Interviewer: The target is a DNA-directed RNA polymerase chain from Microsporidia, possibly just one domain. Where does our 72-residue minibinder sit on it?

Target: MDSGDASSIDESSDNNVEVIEKMVAEVKVENAERRTLPRMTKYEKAHVLGVRASQLSAGAPPFVDIGNESNPLKIAGLELNEKKIPFIIRRRLPDGSFEDWAIDELLVPGVDFQ

Starting binder: NLLDDIREEAEKIVEEVLAPDDPEEEAKYQSTIYPKGNPEEPLEGPVPPDKKEFLRFLRRWFRRILRILAAQ

Predicted starting complex, target first:
Amino acid sequence: MDSGDASSIDESSDNNVEVIEKMVAEVKVENAERRTLPRMTKYEKAHVLGVRASQLSAGAPPFVDIGNESNPLKIAGLELNEKKIPFIIRRRLPDGSFEDWAIDELLVPGVDFQ
Amino acid sequence: NLLDDIREEAEKIVEEVLAPDDPEEEAKYQSTIYPKGNPEEPLEGPVPPDKKEFLRFLRRWFRRILRILAAQ
Repeated sequence: MDSGDASSIDESSDNNVEVIEKMVAEVKVENAERRTLPRMTKYEKAHVLGVRASQLSAGAPPFVDIGNESNPLKIAGLELNEKKIPFIIRRRLPDGSFEDWAIDELLVPGVDFQ
Repeated sequence: NLLDDIREEAEKIVEEVLAPDDPEEEAKYQSTIYPKGNPEEPLEGPVPPDKKEFLRFLRRWFRRILRILAAQ
């Protein structure tokens, strides 16, 4: 079998486009078998903050207590400190598979480590 | 004022990106951000792999935030 298996894909010599579509199930590494570091990179952190702050600027409600804070970048930082940002980071690996990491599964630089 | 406060916070984020990399920790994954529960509709991505291009992309996000707030 050349790719994900629904018992029939790539067993034949013909083009299995229909089987591949039925196997829209992603070539995903299972959570217990993930092999990248459970650390958010500084690039992922910066990107998450930018995207979330943009949502907050557009009126999205915060998921944490923000007190009197009005700066959306600081609010996103507060949300990230509590890991309450409802995002998935998908990491595509060199072999063509991918890992999905929820924000609350990652150690965050400047929060969890130096 | 608020806009200056945003610019200051944005510069802190830029400085963290500019800090020296740990090559293994800063591995070259092509990563995409999705909303939890709907991974087939990405919020943003994929990010540029070059650090210089990444910073330009990041600053574009900060300008967008400022534009949104100025329009309200």

Designer: Across a helical surface, including target Lys42 to Ala58 and Pro72 to Lys74, and along the strand from Phe87 to Leu93. Every structure here, and every gain, loss or tie, is computed rather than measured.

Interviewer: In E9Q/E44Y/F54N, the original binder Glu9 touches target Leu73 and Lys74, Glu44 touches His47 and Val51, and Phe54 touches Tyr43, Ala46 and His47. Would ordering this give me a better binder?

Designer: No, a predicted equivalent, so the start remains the running best. Gln9 and Tyr44 keep the same partners. Asn54 loses Ala46 but hydrogen-bonds to His47, which may compensate.

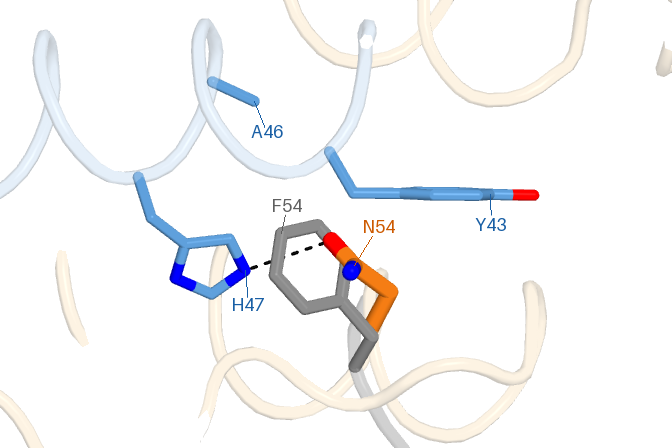
F54N near target Tyr43, Ala46 and His47, with the old side chain gray, the new orange and target residues blue. These views use one predicted model apiece and draw its polar contacts as dashes; the text goes by what most predictions agree on, which may be fewer bonds.

Interviewer: Binder Leu18 has no steady contact, Tyr29 rests on target Thr36 and Arg91, and Ile65 on Ala53 and Ser54. Is L18P/Y29R/I65M bad news?

Designer: Yes, predicted binding suffers greatly. Pro18 and Met65 find contacts, but Arg29 only grazes the target, and target Lys42 loses two backbone hydrogen bonds and a salt bridge. Proline may distort the first helix's end, though no replacement is isolated.

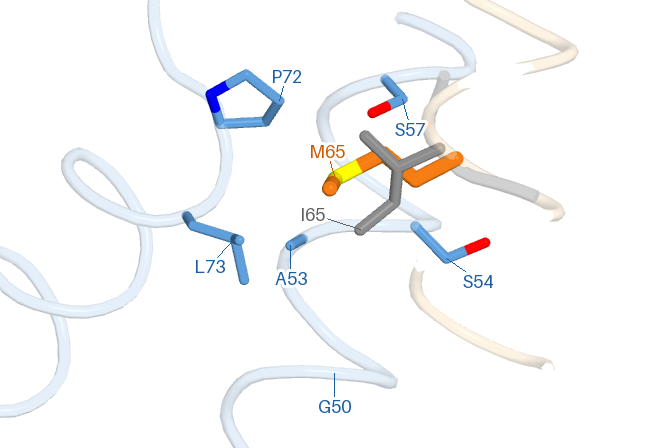
I65M near target Ala53, Ser54, Pro72 and Leu73.

Interviewer: L2K/A10R/Y29R changes that tyrosine again, plus binder Leu2, against target Ser70 and Asn71, and Ala10, grazing Leu73. Does it at least match the running best?

Designer: No, it is predicted to fall far short. Lys2 and Arg10 make little contact. Arg29 forms a salt bridge with target Glu44 but sits near positive Arg91, which may prefer an aromatic neighbor.

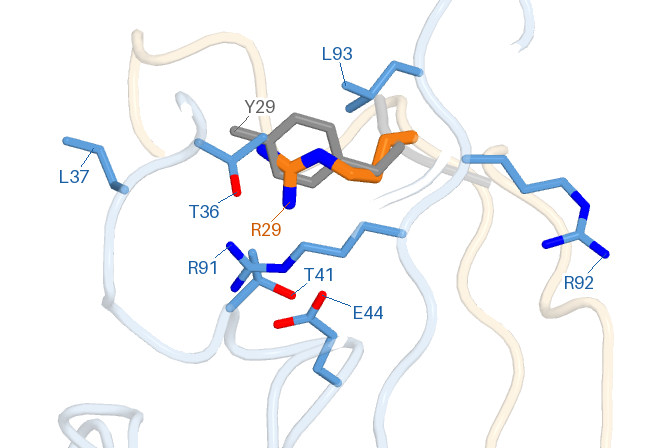
Y29R near target Thr36, Glu44 and Arg91.

Interviewer: Binder Val47, in a loop, just brushes target His47. Is binding enhanced by V47I?

Designer: Yes, in the prediction, and this becomes the running best. Ile47 lies against target Tyr43, Glu44 and His47, so its extra carbon probably improves the fit.

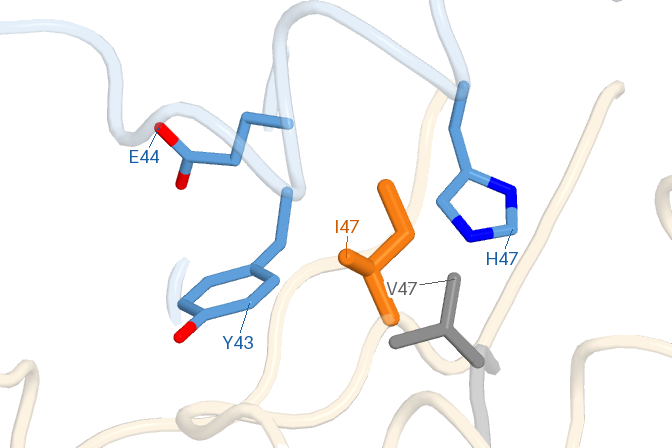
V47I near target Tyr43, Glu44 and His47.

Interviewer: Binder loop residue Glu25 forms a salt bridge with target Arg39. Would E25R give me a better binder?

Designer: Yes, a better one as modelled, and it carries forward. Arg25 reaches target Phe113 and hydrogen-bonds to the Gln114 backbone, apparently outweighing repulsion from Arg39.

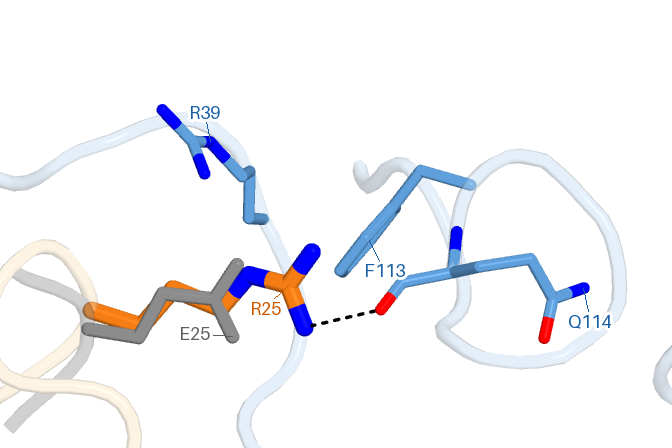
E25R near target Arg39, Phe113 and Gln114.

Interviewer: The binder's terminal Gln72 skims target Ser57 and Pro72. Is Q72M bad news?

Designer: Yes, predicted binding suffers. Met72 only skims Ser57, perhaps leaving a greasy side chain exposed. Binder Arg25 also loses target Phe113 and Gln114.

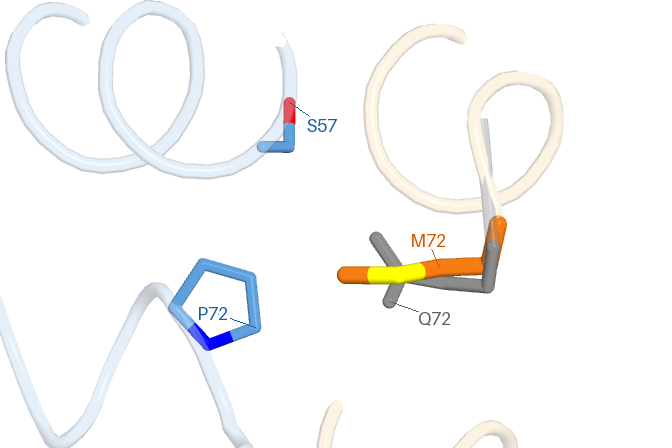
Q72M near target Ser57 and Pro72.

Interviewer: Lys51, in the binder's second helix, leans on target Tyr43, near like-charged Lys42. Does K51M clear the bar set by the running best?

Designer: No, its computed binding falls far short. Met51 hardly reaches Tyr43, which also loses its hydrogen bond with binder Asp21. Those contacts may matter more than relieving repulsion.

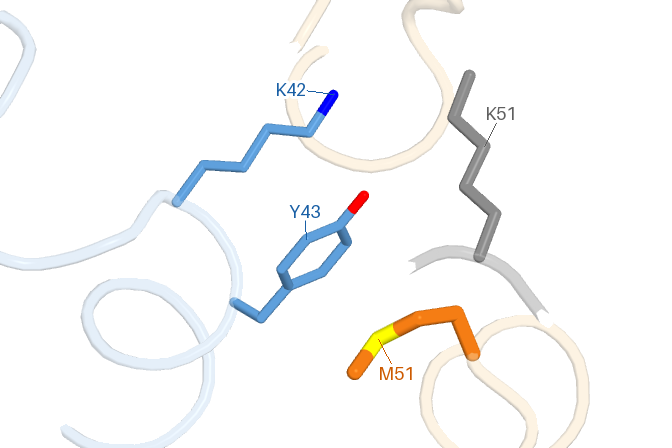
K51M near target Lys42 and Tyr43.

Interviewer: Binder Ala10 grazes target Leu73, Tyr29 now touches Thr36, Thr41, Arg91 and Leu93, and Gln30 pairs backbones with Arg92. Does A10M/Y29T/Q30Y enhance binding?

Designer: No, predicted binding is diminished. Met10 settles on Leu73 and Tyr30 keeps the backbone bond, but Thr29 touches only Arg92. Losing the broad ring at 29 is a plausible cause.

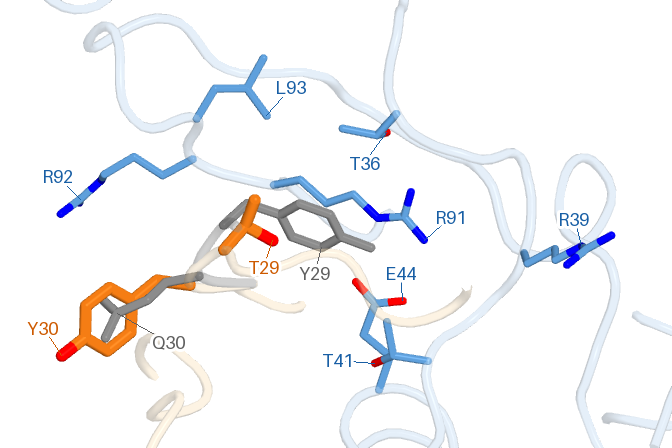
Y29T/Q30Y near target Thr36, Thr41, Arg91, Arg92 and Leu93.

Interviewer: Binder Arg25 holds target Phe113 and Gln114. Would ordering R25G get me a better binder?

Designer: No, a worse one by prediction. Gly25 gives up both contacts and scarcely meets target Arg39. It may also loosen the loop.

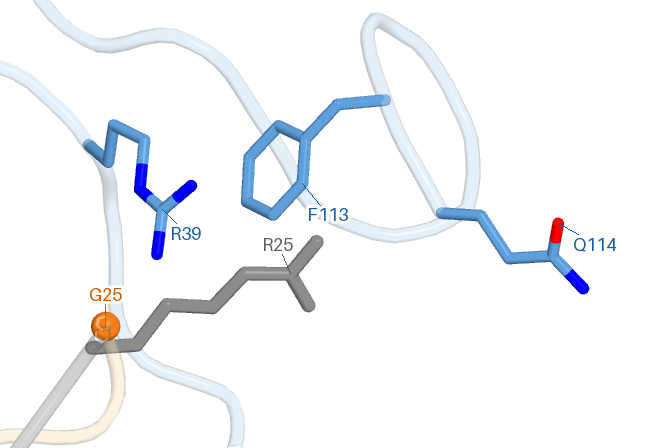
R25G near target Arg39, Phe113 and Gln114.

Interviewer: Val17, in the binder's first helix, touches target Tyr43 and bonds to Lys42 through its backbone. Is V17Y bad news?

Designer: Yes, modelled binding suffers greatly. Tyr17 keeps both contacts, so they don't explain it. Its bulk may shift the helix, since binder Ile13 loses target Leu49.

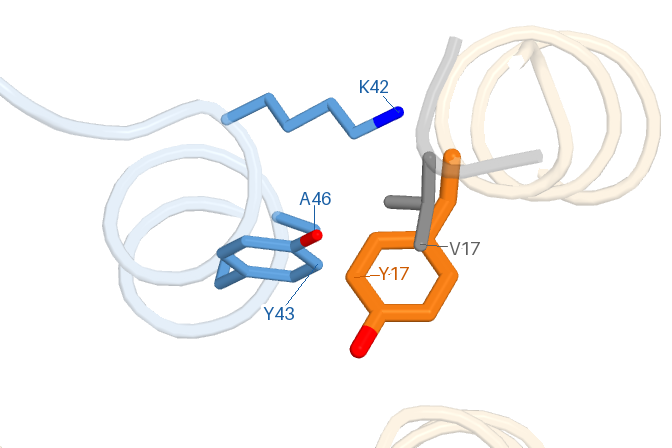
V17Y near target Lys42, Tyr43 and Ala46.

Interviewer: Ser31, on the binder's strand, hydrogen-bonds to target Glu44. Is S31W at least as good as the running best?

Designer: No, it is expected to fall short. Trp31 touches target Tyr43, Glu44, His47 and Ile89, but binder Ile47 loses Tyr43 and binder Glu16 loses its salt bridge to Lys45. The large ring may crowd the interface.

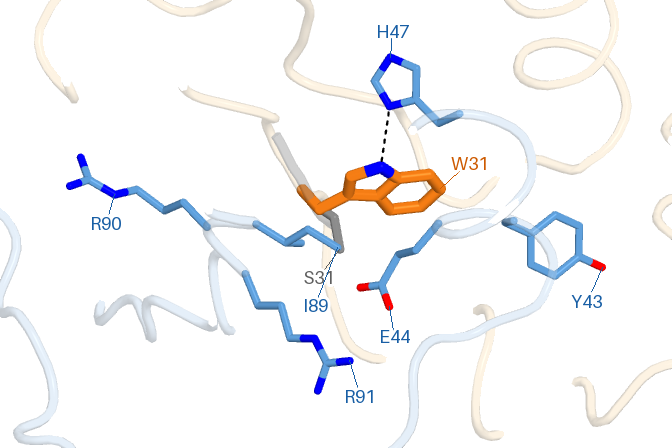
S31W near target Tyr43, Glu44, His47 and Ile89.

Interviewer: Binder Arg25 reaches target Phe113 and Gln114, Ala27 brushes Thr41, and Trp61 covers Ala46 and Gly50. Is binding enhanced by R25E/A27K/W61I?

Designer: Yes, as computed, making this the running best. Glu25 makes only glancing contacts, Lys27 no steady ones, and Ile61 stays on Gly50. Since arginine beats glutamate at 25 as a lone replacement, the other two probably supply the gain, though the contacts don't show how.

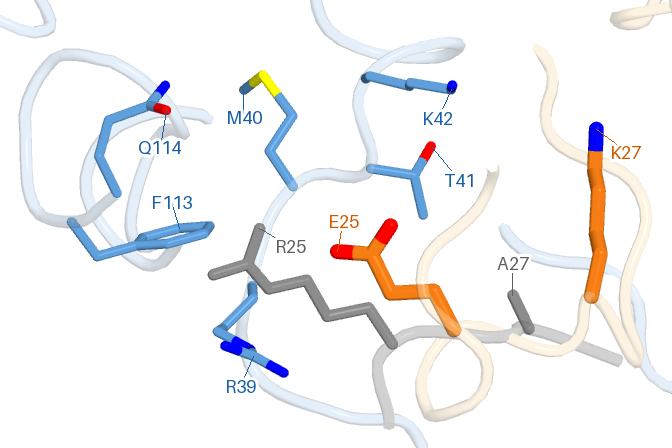
R25E/A27K near target Arg39, Thr41, Phe113 and Gln114.

Interviewer: Binder loop residue Lys36 pairs backbones with target Pro86 and touches Ile88. Would K36E give me a better binder?

Designer: No, a predicted equivalent, so lysine stays. Glu36 keeps the same contacts, suggesting that backbone matters more than charge here.

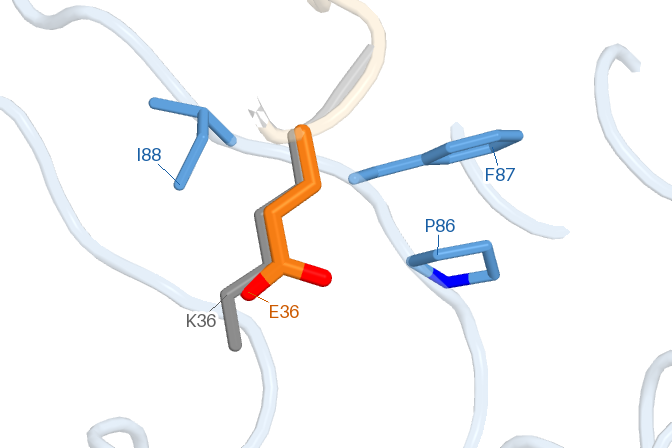
K36E near target Pro86, Phe87 and Ile88.

Interviewer: Binder Glu25 skims target Met40 to Lys42, Leu43 rests on Val51 and Phe87, and Gln72 now bonds to the Ser57 backbone. Is E25H/L43D/Q72Y bad news?

Designer: Yes, predicted binding drops. His25 touches target Thr41, Asp43 trades Phe87 for a hydrogen bond to Gln55, and Tyr72 has no steady partner. Charge on a hydrophobic patch and the lost Ser57 bond could both contribute.

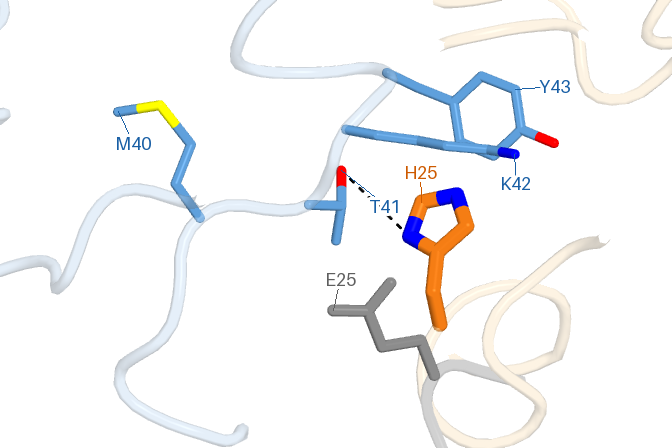
E25H near target Met40, Thr41, Lys42 and Tyr43.

Interviewer: Binder Phe54, in the second helix, contacts target Tyr43, Ala46 and His47. Does F54Q measure up to the running best?

Designer: Yes, it matches in the prediction, but isn't carried forward. Gln54 keeps only Tyr43, so the ring seems dispensable, as the asparagine variant also suggests.

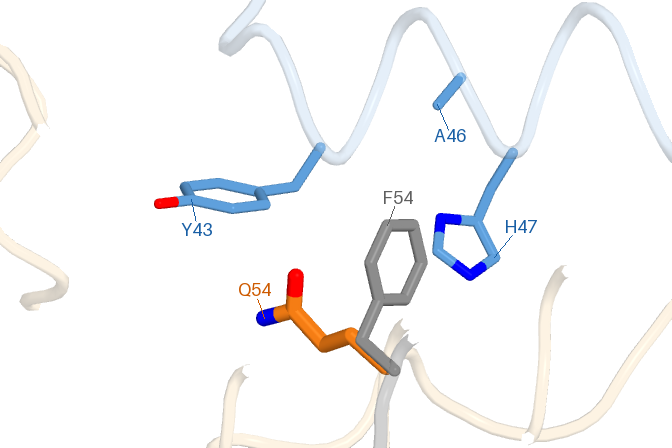
F54Q near target Tyr43, Ala46 and His47.

Interviewer: Binder Ile6 touches target Pro72, Ile47 touches Tyr43, Glu44 and His47, and Phe57 touches His47. Does I6V/I47A/F57Y enhance binding?

Designer: Yes, predicted binding rises, and all three are kept. Val6 retains Pro72, Ala47 gives up most contact, and Tyr57 adds a hydrogen bond to His47. That bond may help, but no variant isolates it.

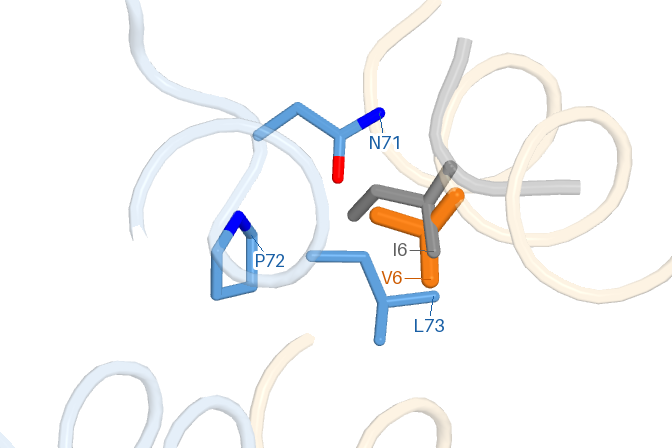
I6V near target Asn71, Pro72 and Leu73.

Interviewer: Which design ranks highest overall?

Designer: That one, predicted to be far better than the start. Its net replacements are I6V/A27K/V47A/F57Y/W61I.

Final binder: NLLDDVREEAEKIVEEVLAPDDPEEEKKYQSTIYPKGNPEEPLEGPAPPDKKEFLRYLRRIFRRILRILAAQ

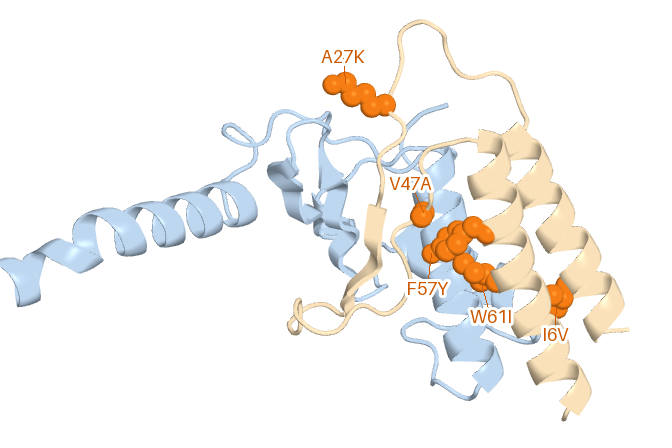
The final complex, with the target pale blue, the binder pale orange and side chains that differ from the start as orange spheres.

Interviewer: So what does this target want from a binder?

Designer: The predictions favor backbone pairing of binder residues 30 to 36 with target Pro86 to Arg92, supported by tyrosine at 29 and a small polar residue at 31. They favor holding target Lys42 and Tyr43 with a compact Val17, the nearby backbone and an acidic Asp21.

Hydrophobic side chains cover the target's helices: binder Ile13 and Phe62 on Leu73, Ile33 and Leu43 on Val51, Ile61 on Gly50, and Ile65 on Ala53. In the top design, binder Tyr57 offers target His47 both a ring and a hydrogen bond. Binder position 36 tolerates charge reversal and 54 accepts polar amides, while the best choices at 25 and 47 may depend on accompanying replacements.

The predictions disfavor bulky aromatics at 17 or 31, glycine in place of arginine at 25, and methionine in place of Lys51 or Gln72. Proline at 18, aspartate at 43 and losing Tyr29 also look risky, though that evidence comes only from combined replacements.